Designing a minibinder against a BadM/Rrf2 family regulator

An arginine projects from a helix of the target into a cluster of acidic side chains on the starting binder. The target is a BadM/Rrf2 family transcriptional regulator from Rhodobacterales, and the binder is a helical protein of 63 residues. All structures and binding effects here are computed rather than measured.

Target sequence: MHLTKFSDYALRVLMLAAAKDGERLTIEDTATVFGISQGHLKKVVLAMSRAGFLRGIKGRTGGYALALPPDEINLGAVLRITETEFSMFECVQNGGVCPIVGPCRLPAIGRKAVAAFLATFDQVTLADVALPKSAFALPDLDDGQVASGAKPKPASPLG

Starting binder: MSAYERRFERVRRGLRDIADDPDNDEEDREWARRLLRNLELFPDDEGHVDAYERFLDAFDRRR

This is the structural model for those sequences.
Amino acid sequence: MHLTKFSDYALRVLMLAAAKDGERLTIEDTATVFGISQGHLKKVVLAMSRAGFLRGIKGRTGGYALALPPDEINLGAVLRITETEFSMFECVQNGGVCPIVGPCRLPAIGRKAVAAFLATFDQVTLADVALPKSAFALPDLDDGQVASGAKPKPASPLG
Amino acid sequence: MSAYERRFERVRRGLRDIADDPDNDEEDREWARRLLRNLELFPDDEGHVDAYERFLDAFDRRR
Repeated sequence: MHLTKFSDYALRVLMLAAAKDGERLTIEDTATVFGISQGHLKKVVLAMSRAGFLRGIKGRTGGYALALPPDEINLGAVLRITETEFSMFECVQNGGVCPIVGPCRLPAIGRKAVAAFLATFDQVTLADVALPKSAFALPDLDDGQVASGAKPKPASPLG
Repeated sequence: MSAYERRFERVRRGLRDIADDPDNDEEDREWARRLLRNLELFPDDEGHVDAYERFLDAFDRRR
């Protein structure tokens, strides 16, 4: 069992935004940090903005930043928005059919299990999992070890 | 009835109003439908009411 990519990416985006301490981030920078497609990140950032956890920044380049202090962002709340499928059993899902759904007790047990899962994250804020900005750096962020003694090149994409 | 039940119904109605209003962006309407489904699936989990009140507040501020 694992979180959806959407939820995983949402949590990563929020942690990076918290580490930037309110500074602007771009989709491009975020994609570079995590090695994730910009298309997926655009959907995640839009959703987090619509939920009030991020705010969009106007301008030609766009961008986003944290909309709330990290200690006001509950991770259980984030997951309740980003995980849109909490059915544990097919008979509870859209389109699911089961001949014993009436007397079956498994759906109620499944709902309790999901609630317990979410309750764990309800005890955790974004501040509780905050990391320093340097934790999100590329492998050579710590420029104390510059290969061949040269400065890192500015972005020269290919060639 | 209870304070919780009043909050639950307010959130349910708020999400339904977003979903049913054709003047809202389709993405907001789709999101509201999904959150409404989650809310109704776990009526005893106050965490959904808390989270979705925040979503409704953010929607109102954006508007």

That arginine is target Arg50. Each trial edits the parent, meaning the best design so far.

We begin with H48D in binder helix 3, where histidine lies against target Arg80 and hydrogen-bonds to it. The variant is predicted to bind far worse. It has no reliably modelled placement, but aspartate may be too short, or too costly to strip of water, despite its complementary charge.

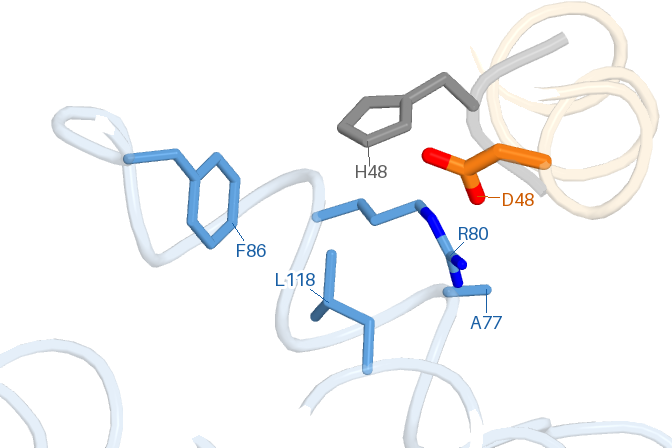
H48D laid onto the parent's pose, with the old side chain gray, the new one orange, and target Ala77, Arg80, Phe86 and Leu118 blue. Here and below, any dashes link polar atoms that lie close in one sampled model; the description keeps to bonds found in a majority of the models.

A51F changes a helix 3 alanine that rests on target Ala77 and Arg80. The variant is expected to associate far less readily than the parent. No convincing complex emerges, plausibly because the ring has no room.

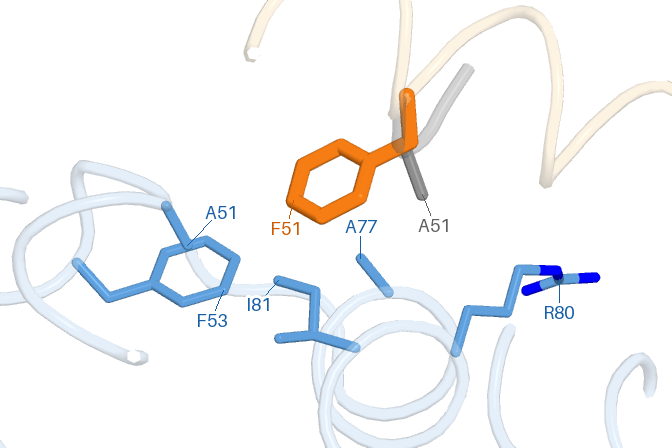
Binder A51F with target Ala51, Phe53, Ala77, Arg80 and Ile81.

Y52H replaces the neighbouring tyrosine, which contacts target Arg80 and Ile81 and hydrogen-bonds to the Arg80 backbone. After this edit, the modelled hold is looser. The binder's placement becomes uncertain, and histidine probably cannot match the reach of tyrosine's hydroxyl.

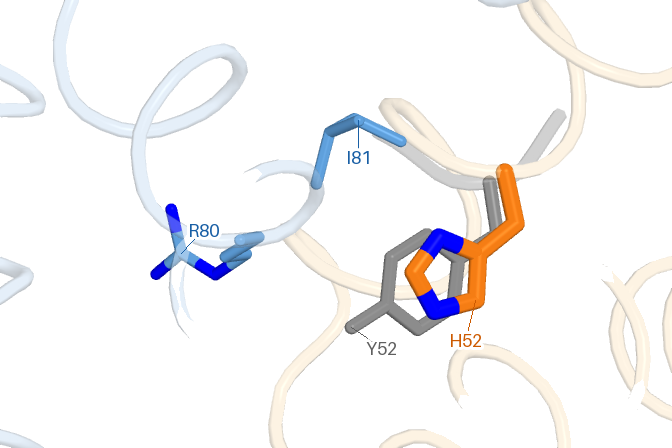
Y52H with target Arg80 and Ile81.

In binder helix 2, R37K alters an arginine that touches target Asn94. Predicted binding is about the same. Lysine finds no lasting partner, while binder Ala58 meets target Ala51, so the Asn94 contact seems dispensable.

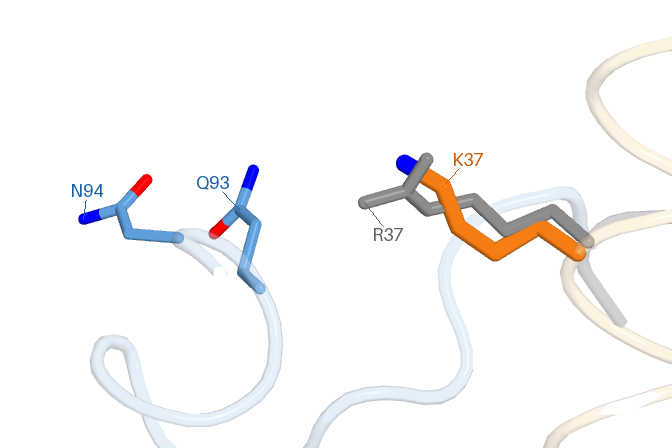
R37K with target Gln93 and Asn94.

R62M, near the end of helix 3, replaces an arginine lying against the likewise positive target Arg50. The variant is computed to associate about as readily as the parent. Methionine contacts target Ser49 and Arg50, while binder Trp31 trades target Phe6 for Arg50 and a hydrogen bond to the Ile81 backbone. The like charges apparently cost little.

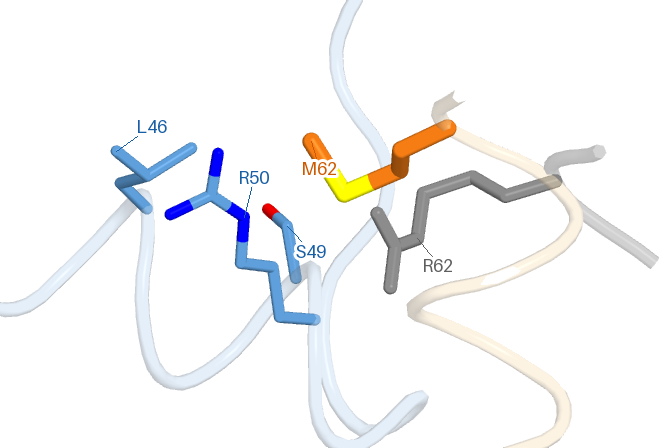
R62M with target Leu46, Ser49 and Arg50.

D28E lengthens a helix 2 acid that leans on target Arg50 and forms a salt bridge with it. The predicted hold is about as tight as before. Glutamate keeps both interactions, suggesting that either length serves.

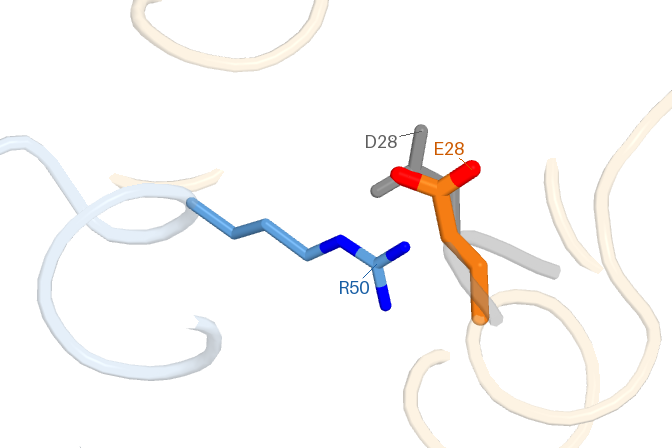
D28E with target Arg50.

A51L returns to the binder alanine facing target Ala77 and Arg80. The variant is predicted to bind far worse, and its position on the target is unresolved. Since leucine and phenylalanine fare alike, bulk is the likely problem.

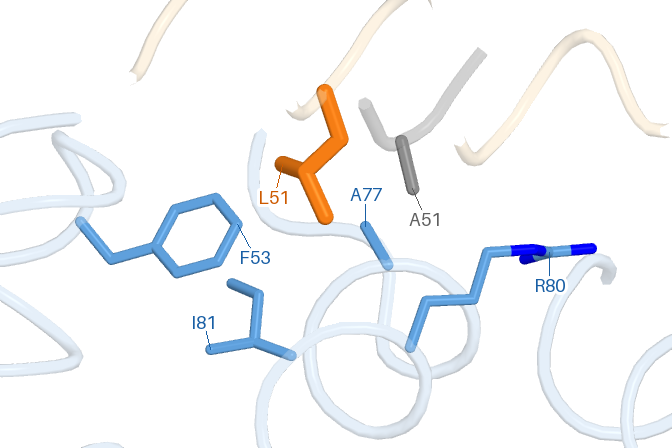
A51L with target Phe53, Ala77, Arg80 and Ile81.

D45Q neutralizes a binder loop aspartate that pairs with target Arg80 but also sits near target Asp122. Computed association is about equal to the parent's. Glutamine hydrogen-bonds to Arg80 and touches target Ala115, so these contacts and reduced repulsion may offset the lost salt bridge.

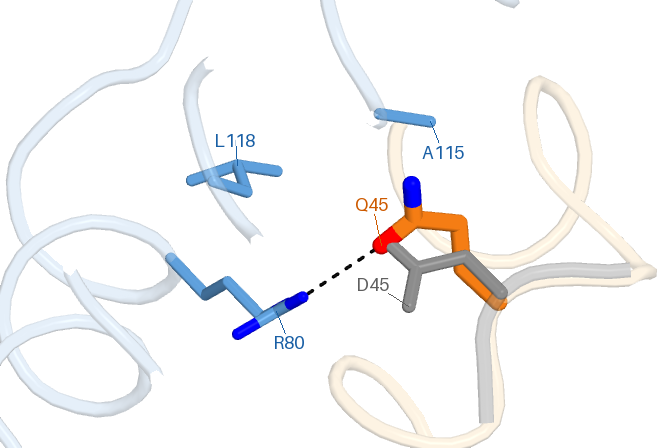
D45Q with target Arg80, Ala115 and Leu118.

E27K reverses the charge of a helix 2 glutamate paired with target Arg50. The binder is expected to hold on about as tightly. Lysine only grazes target Leu46 and Arg50, and binder Asp25 and Asp28 presumably supply enough negative charge.

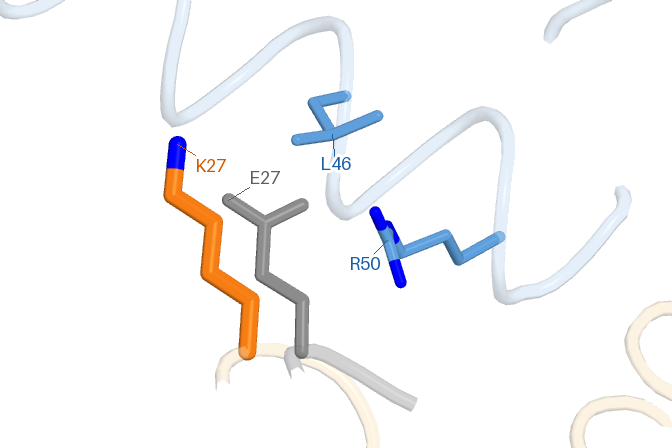
E27K with target Leu46 and Arg50.

L35R replaces a helix 2 leucine resting on target Ile81. The variant is predicted to bind worse. No dependable arrangement is found, though a charge beside nonpolar isoleucine is plausibly unfavorable. The parent is still the starting design.

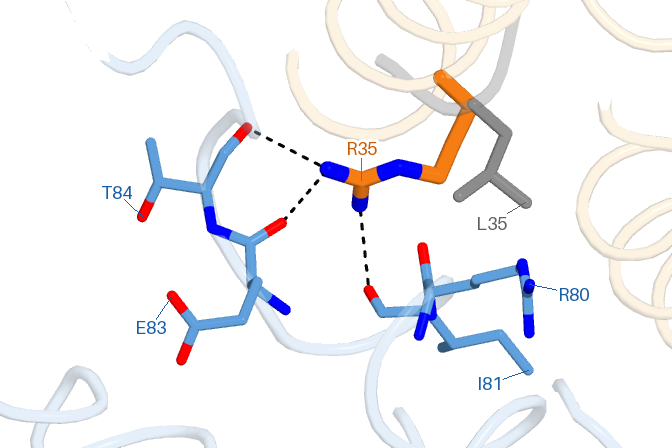
L35R with target Arg80, Ile81, Glu83 and Thr84.

F55W enlarges a helix 3 ring that lies over target Arg50 and Ala51. The variant is computed to associate far more readily and becomes the parent. Tryptophan keeps only the Ala51 contact. Binder Arg62 gains a hydrogen bond to the target Arg50 backbone, while binder Asp28 stops pressing against that arginine. The broader ring may cover the surface better, but the contacts do not explain so large a gain.

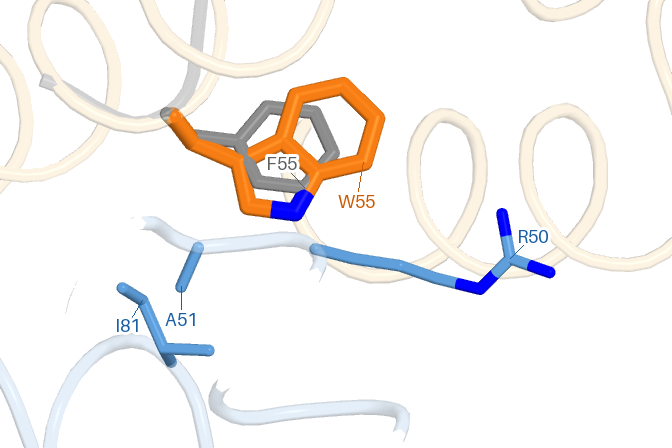
F55W with target Arg50, Ala51 and Ile81.

H48L revisits the binder histidine that touches and hydrogen-bonds to target Arg80. After this edit, the modelled hold is looser than the parent's. Leucine still touches Arg80 but cannot make the hydrogen bond. Taken with the aspartate result, this suggests that a polar ring suits the position.

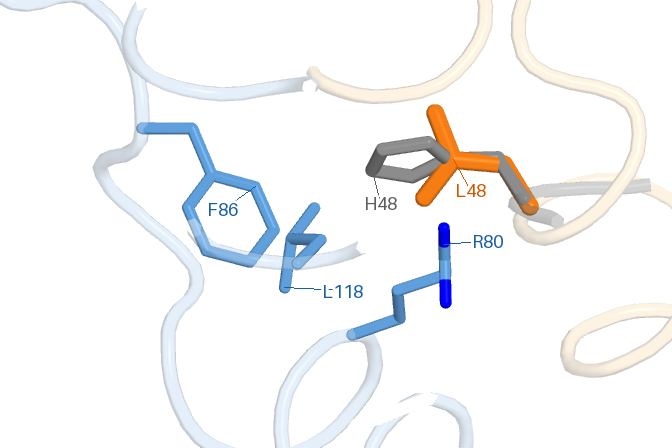
H48L with target Arg80, Phe86 and Leu118.

L41S shrinks a helix 2 leucine that only brushes target Ser87 and Arg111. The variant is predicted to bind better, and the edit joins F55W in the parent. Serine hardly reaches Arg111. Binder Asn38 exchanges a hydrogen bond to the target Glu83 backbone for contact with Thr84, and binder Phe42 leaves target Phe86. A small polar residue may let this edge settle more comfortably.

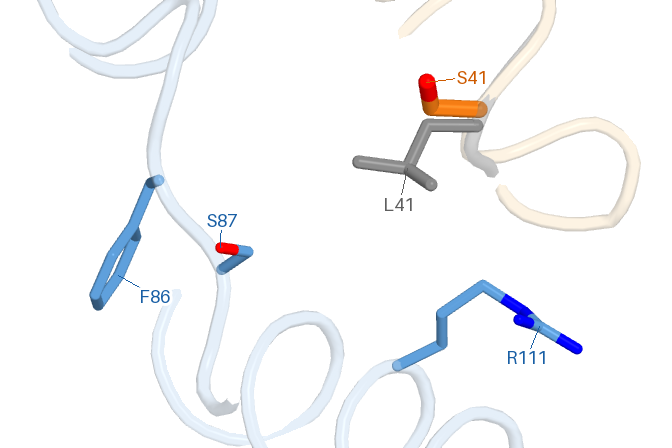
L41S with target Phe86, Ser87 and Arg111.

L35Y changes a binder leucine that now only skims target Ile81 and Thr84. The variant is expected to associate far less readily. Tyrosine contacts Ile81 and hydrogen-bonds to its backbone, but binder Trp31 leaves target Ala47 and Ile81 for Thr84. Tyrosine, and perhaps arginine earlier, may crowd that tryptophan, so a new hydrogen bond can come at a neighbour's expense.

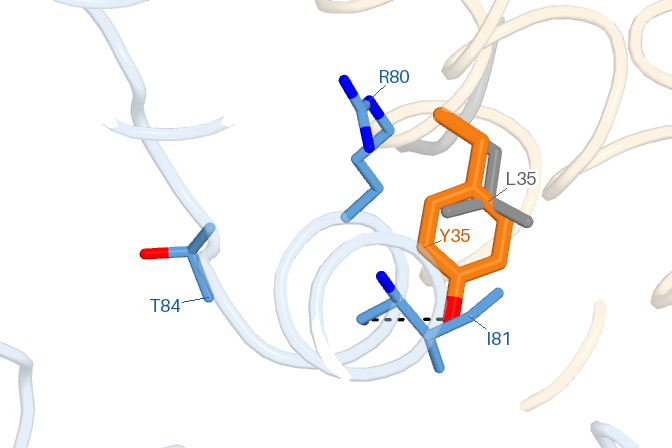
L35Y with target Arg80, Ile81 and Thr84.

W55Y swaps the binder tryptophan sitting on target Ala51. The predicted hold is about as tight, and the parent keeps tryptophan. Tyrosine reaches target Arg50, Ala51 and Ile81. Both rings extend beyond phenylalanine and carry a polar group, either of which may matter.

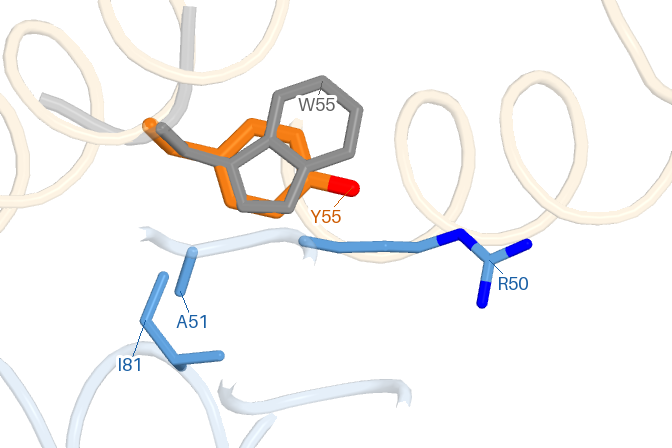
W55Y with target Arg50, Ala51 and Ile81.

S41M lengthens the binder serine that scarcely meets target Arg111. The variant is computed to bind worse. Methionine contacts target Phe86, as do binder Asn38 and Phe42, and binder His48 regains its hydrogen bond to target Arg80, but Asn38 leaves target Thr84. As with leucine, a larger nonpolar side chain seems to suit this edge less well, even when it adds contacts.

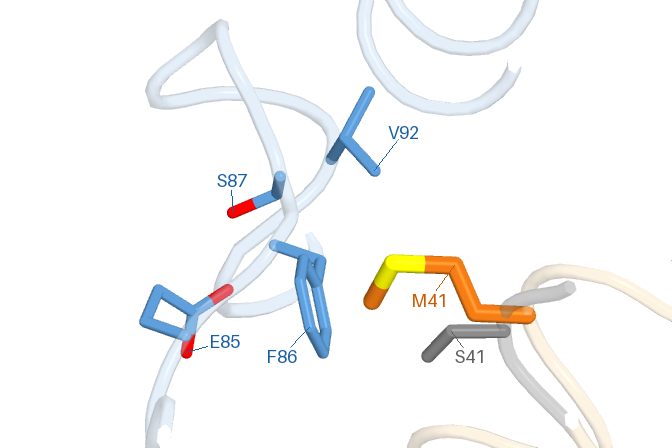
S41M with target Glu85, Phe86, Ser87 and Val92.

F42Y adds a hydroxyl to the binder loop ring lying against target Arg111 and Val114. The variant is predicted to associate about as readily, and phenylalanine stays. The contacts are unchanged, so the hydroxyl probably contributes little.

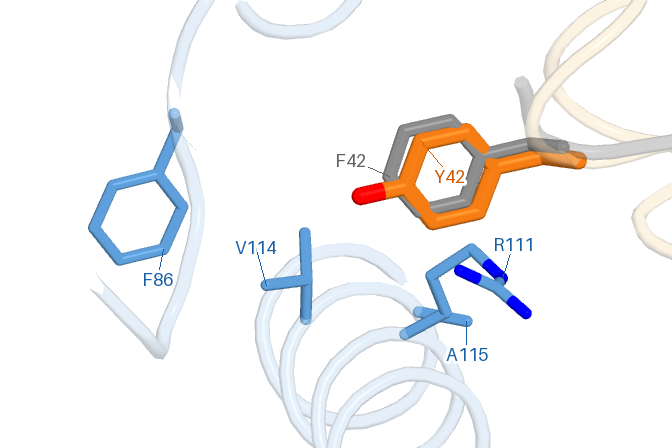
F42Y with target Phe86, Arg111, Val114 and Ala115.

The best design overall is F55W/L41S. Its interface is modelled with confidence, and it is predicted to bind far better than the starting binder.

Final binder: MSAYERRFERVRRGLRDIADDPDNDEEDREWARRLLRNLESFPDDEGHVDAYERWLDAFDRRR

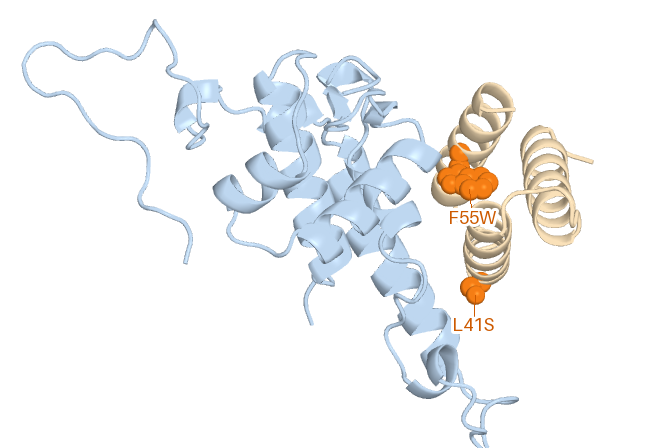
The final complex, with the target pale blue, the binder pale orange and the F55W/L41S side chains as orange spheres.

The predictions favor a close fit around target Ala77, Arg80 and Ile81: a small alanine at binder position 51, histidine at 48, and tyrosine at 52 to reach the target backbone. They favor tryptophan or tyrosine at binder position 55, over target Ala51, and a small polar serine at 41. Leucine at 35 appears to leave binder Trp31 room to lie on target Phe6, Ala47 and Ile81, while either phenylalanine or tyrosine serves at binder position 42. Acidic side chains meet target Arg50, although single changes of charge there make little predicted difference. The binder changes to avoid are bulk at 51, aspartate or leucine at 48, histidine at 52, arginine or tyrosine at 35, and long nonpolar side chains at 41.